# Editing a minibinder against a NUDIX hydrolase

The target was a NUDIX hydrolase from an unclassified Mesorhizobium.

Target sequence: MLVNHDRKVLMGLRAAWKSAWPGHWDTIGGRVEAGETLEEALVREIQEEIGVTPTDFGWMRCIGERHPELYGKALHHVFKVIGWEGGDPSNICEEHTEIRWFDVEELQRLPNLVDCDYRRLAKLAAT

Starting binder sequence: GLLPRILNLGGRVLRMSAEYFKDDEGHWVVDAQAELFDKRNPNEPLLAYPAYIEVRDEADGRAQMPVQIEILKQLALEQAEKLN

All structures, and every verdict on whether an edit strengthened, weakened or preserved binding, were computed rather than measured.

## Trial 1

Tyrosine in place of Leu2, aspartate in place of Glu19 and glutamine in place of Arg40 were together predicted to be highly detrimental to binding. In the starting binder, Leu2 lay against target Met60 and Leu124, Glu19 formed salt bridges with target Arg61 and Arg120, and Arg40 paired with target Glu40. The variant could not be placed reliably, and no single edit could be blamed. The start remained the parent sequence.

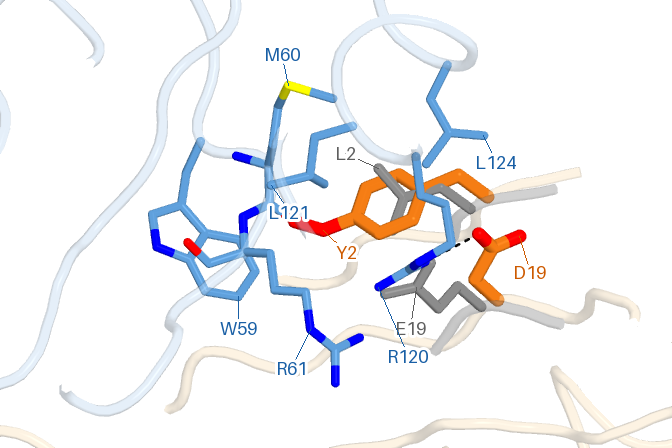
Aspartate in place of Glu19 and tyrosine in place of Leu2 (old side chains gray, new ones orange), near target Met60, Arg61, Arg120 and Leu124 (blue). These views use one predicted model apiece and draw its polar contacts as dashes; the text goes by what most predictions agree on, which may be fewer bonds.

## Trial 2

When introduced into the binder, isoleucine in place of Gln33 severely impaired predicted binding. Glutamine had rested on target Arg61 and hydrogen-bonded to the backbone of target Cys62. An isoleucine side chain cannot make that bond, which may explain why no convincing complex emerged.

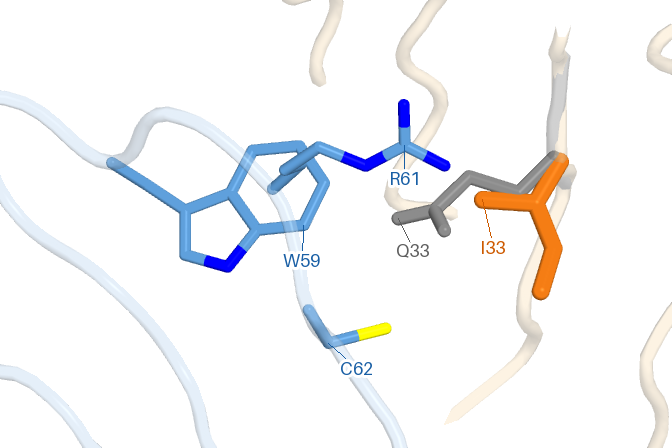
Isoleucine in place of Gln33, overlaid on the parent pose near target Arg61 and Cys62.

## Trial 3

Introduced together, threonine in place of Ser17, isoleucine in place of Glu19 and leucine in place of Pro45 were a major setback for predicted binding. Binder Ser17 had contacted target Trp59, Met60 and Arg61, while Pro45 only grazed target Leu75. The variant's placement was uncertain. Losing the charge of Glu19 was one plausible cause, but was not isolated.

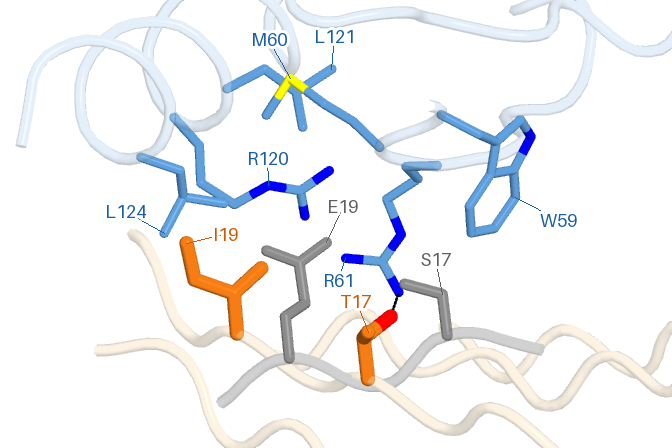
Isoleucine in place of Glu19 and threonine in place of Ser17, near target Trp59, Arg61 and Arg120.

## Trial 4

Given alanine in place of Ser17, predicted binding rose. Alanine still sat against target Trp59 and Arg61 but gave up the hydrogen bond to the target's Met60 backbone. Binder Leu2 gained contact with target Arg61, and Glu19 shifted its packing from that arginine to target Leu124. A small nonpolar group may have suited this site better than a hydroxyl, which is costly to remove from water. The edit was carried forward.

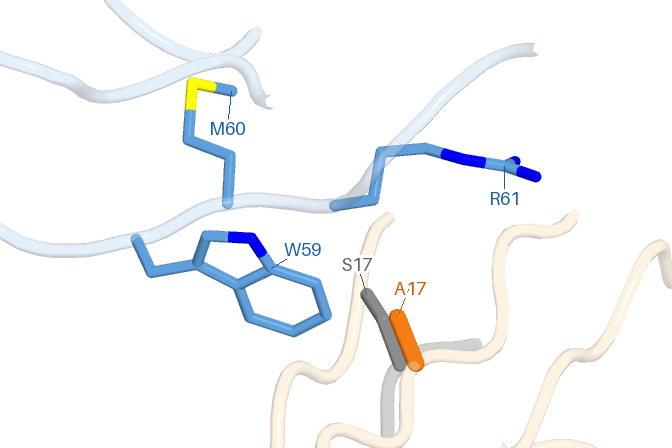
Alanine in place of Ser17, beside target Trp59, Met60 and Arg61.

## Trial 5

Glutamate in place of Ala17 was predicted to be strongly detrimental relative to the parent sequence. No dependable bound structure was found. Although target Arg61 offered an opposite charge, the space that alanine filled against it and Trp59 was probably too tight for a long, charged side chain.

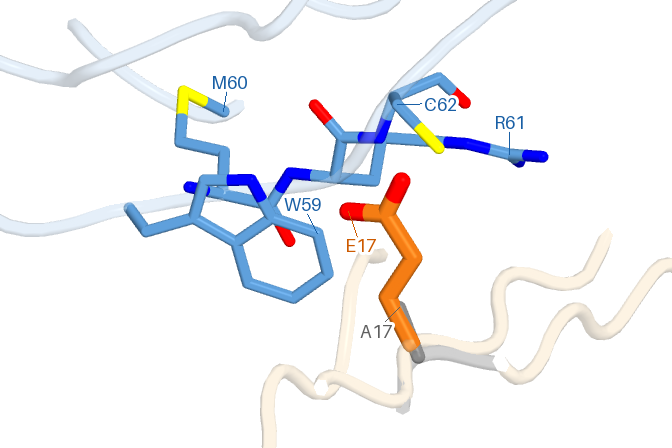
Glutamate in place of Ala17, overlaid on the parent pose near target Trp59 and Arg61.

## Trial 6

In this binder, asparagine in place of Glu35 improved modelled binding. Glutamate had brushed target Cys62 and Leu75, whereas asparagine brushed only Cys62, and binder Pro42 lost its backbone hydrogen bond to target His77. These contacts did not explain the gain, although removing a charge beside nonpolar residues might have helped. Asn35 joined the parent sequence.

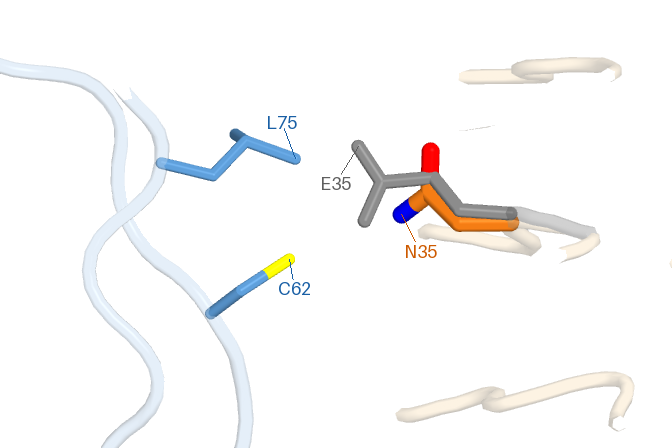
Asparagine in place of Glu35, near target Cys62 and Leu75.

## Trial 7

Lysine in place of Met16 was a large setback for computed binding. Methionine had made only glancing contact with target Trp59, yet the variant had no trustworthy placement. Side chains alternate sides along a strand, so with binder residues 15 and 17 facing the target, residue 16 may have faced the binder's core, where a charge would be costly.

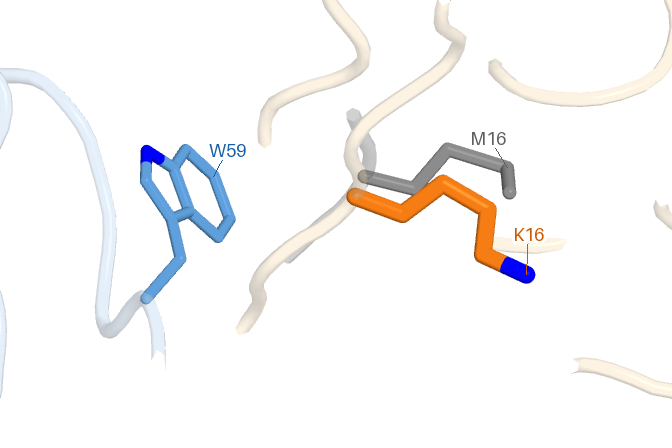
Lysine in place of Met16, near target Trp59.

## Trial 8

With phenylalanine in place of Met16, predicted binding dropped sharply. The complex was again uncertain, and methionine's marginal contact with target Trp59 offered little explanation. Since both a charged and an aromatic replacement fared badly, the position may have needed methionine's flexible shape as well as its hydrophobicity.

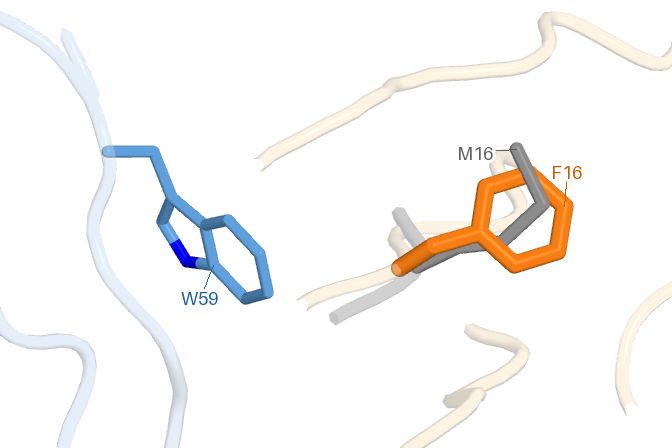
Phenylalanine in place of Met16, near target Trp59.

## Trial 9

Valine in place of Pro4, glutamine in place of Glu54 and arginine in place of Gln74 were together predicted to be beneficial. Like proline, valine lay against target Trp59 and Met60, while the other two positions had no lasting target contact before or after. Binder Pro42 regained its hydrogen bond to target His77, and Glu19 lost contact with target Leu124. Valine generally suits a strand better than proline, but no edit could be credited alone. All three were kept.

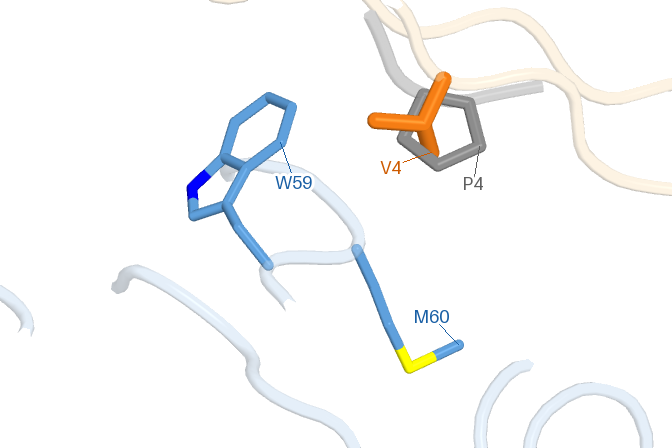
Valine in place of Pro4, beside target Trp59 and Met60.

## Trial 10

When introduced alone, aspartate in place of Glu19 impaired predicted binding. Glutamate had formed salt bridges with target Arg61 and Arg120 and leaned against the latter, whereas aspartate kept only the Arg120 bridge. With the charge unchanged, the likely problem was a reach one carbon shorter.

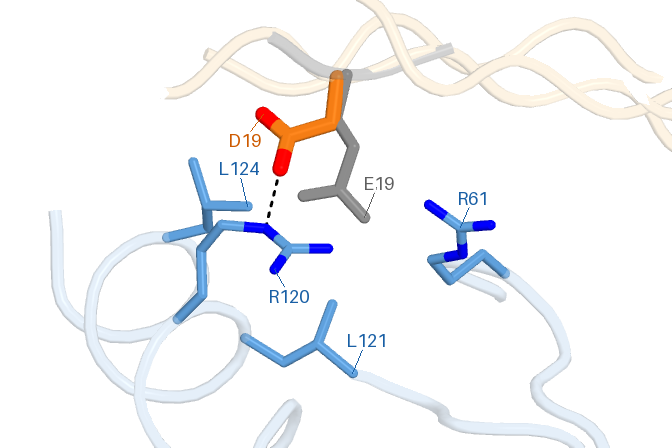
Aspartate in place of Glu19, near target Arg61 and Arg120.

## Trial 11

Arginine in place of the binder's Leu75 was a neutral change for modelled binding. Neither side chain at this helix position engaged the target consistently, which probably explained the result. The parent sequence kept leucine.

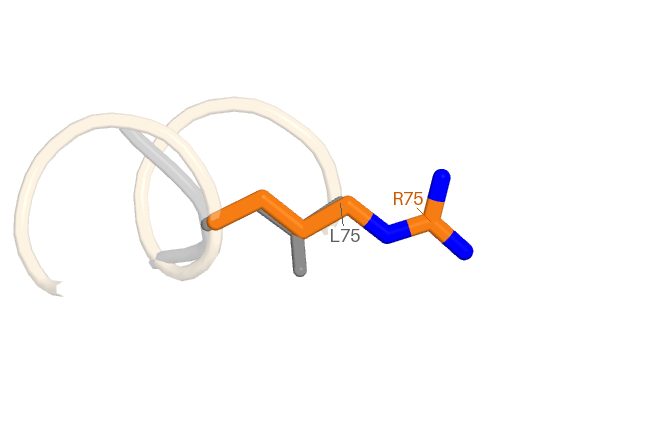
Arginine in place of binder Leu75, with no target residue near enough to show.

## Trial 12

Given isoleucine in place of Leu7, predicted binding stayed about level. Although neighbouring binder Ile6 met target Trp59, position 7 made no sustained target contact with either side chain. The conservative exchange appeared tolerated but was not adopted.

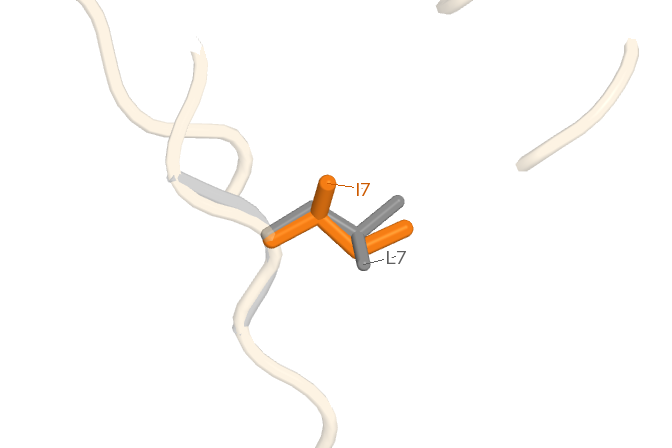
Isoleucine in place of Leu7, with no target residue near enough to show.

## Trial 13

Leucine in place of Ile6, arginine in place of Lys39 and valine in place of Pro42 were jointly predicted to be detrimental. Leucine preserved the contact with target Trp59. Arginine settled against target Thr37, where lysine had only skimmed residues 36 to 38. Valine retained proline's packing with target Val32 and Leu38 and its backbone bond to target His77. The contacts therefore did not account for the loss.

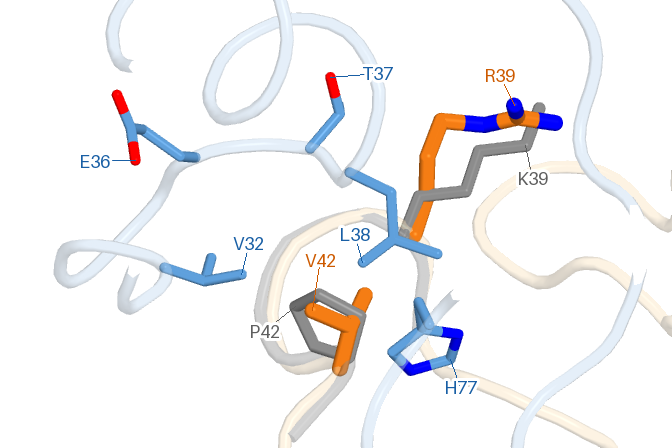
Valine in place of Pro42 and arginine in place of Lys39, near target Val32, Thr37, Leu38 and His77.

## Trial 14

When introduced into the parent sequence, isoleucine in place of Asp31 impaired computed binding. Aspartate had formed a salt bridge with target Arg61, but isoleucine only grazed Arg61 and Arg120. This basic patch apparently favored an acidic partner, even with binder Glu19 still present.

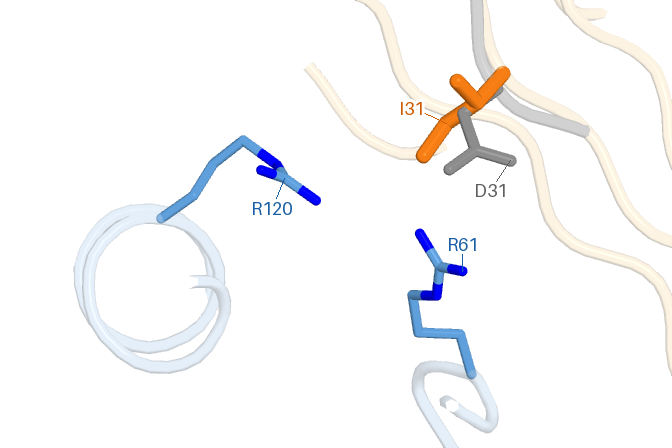
Isoleucine in place of Asp31, near target Arg61 and Arg120.

## Trial 15

Phenylalanine in place of Val4 was a setback for predicted binding. Valine had touched both Trp59 and Met60 of the target, while phenylalanine kept only Trp59. Target Leu124 also lost contact with binder Leu2 and gained it with binder Glu19. The bulky ring may have disturbed the seating of the first strand.

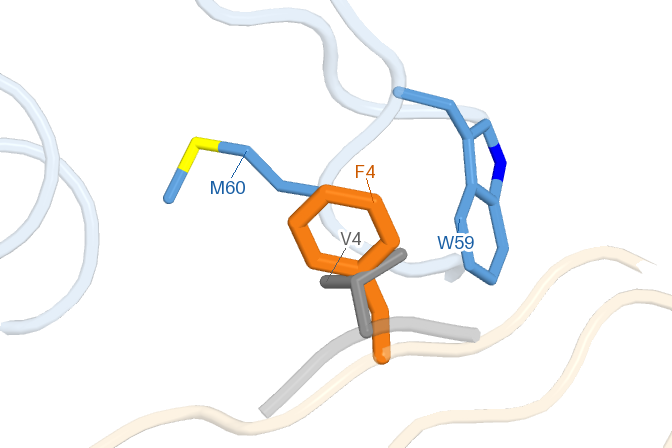
Phenylalanine in place of Val4, near target Trp59 and Met60.

## Trial 16

With threonine in place of Arg15, asparagine in place of Asp31 and isoleucine in place of Pro42, predicted binding fell steeply. Threonine still met target Trp59 but lost arginine's contact with target Leu38 and its salt bridge to target Glu39. Asparagine lost the bridge to target Arg61, while isoleucine preserved proline's contacts.

Elsewhere, binder Arg40 lost its bonds to target Gly35 and Glu40, and binder Pro45 gained packing with target Leu75. Losing three salt bridges plausibly drove the decline, though the edits' shares could not be separated.

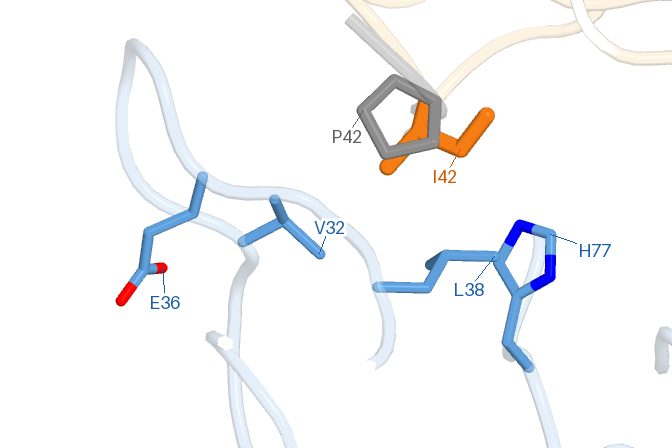
Isoleucine in place of Pro42, near target Val32, Leu38 and His77.

## Trial 17

Arginine in place of Phe37 was predicted to be highly detrimental relative to the parent sequence. The ring had nestled against target Cys62, Leu75 and His77, and without it no reliable complex was obtained. A flexible, charged side chain was probably a poor match for this largely nonpolar patch.

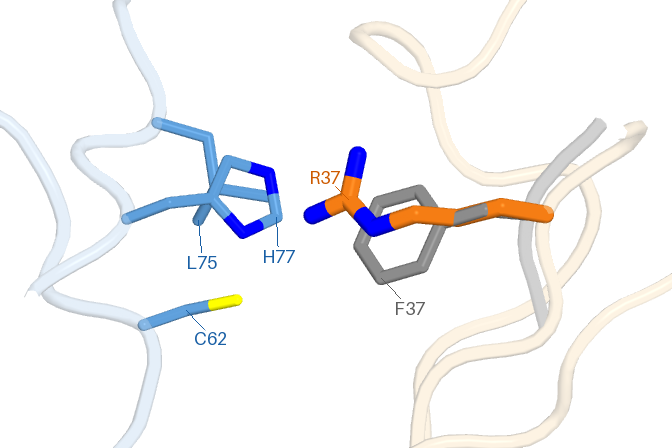
Arginine in place of Phe37, overlaid on the parent pose near target Cys62, Leu75 and His77.

## The final design and the target's preferences

The best design came from trial 9 and was predicted to bind far better than the start, with a confidently modelled interface. It carried the new residues Val4, Ala17, Asn35, Gln54 and Arg74.

Final binder sequence: GLLVRILNLGGRVLRMAAEYFKDDEGHWVVDAQANLFDKRNPNEPLLAYPAYIQVRDEADGRAQMPVQIEILKRLALEQAEKLN

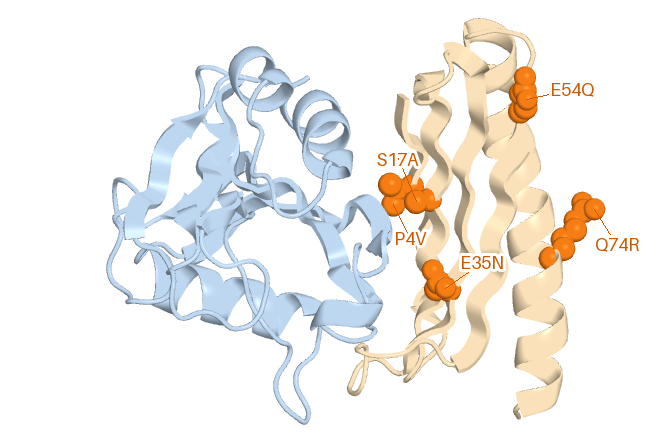
The final complex, with the target pale blue, the binder pale orange and side chains that differ from the start as orange spheres.

The predictions favored a binder sheet covering target Trp59, Met60 and Leu124 with aliphatic side chains at positions 2, 4 and 6 and a small alanine at 17. Around target Arg61 and Arg120, they favored acids: glutamate at binder position 19, long enough to reach both, and aspartate at 31. Binder Phe21 also lay against Arg120 but was never varied.

They also favored binder Gln33, bonded to the target's Cys62 backbone, neutral asparagine at 35, and an aromatic ring at 37 against target Cys62, Leu75 and His77. Binder Arg15 and Arg40 paired with target Glu39 and Glu40, and binder Pro42 met target Val32, Leu38 and His77, although these three positions were only edited in combinations.

The models disfavored an aromatic ring at binder position 4, glutamate at 17, a shorter acid at 19, isoleucine at 31 or 33, and arginine at 37. They also favored keeping Met16, a reminder that a residue with almost no target contact can still matter to predicted binding.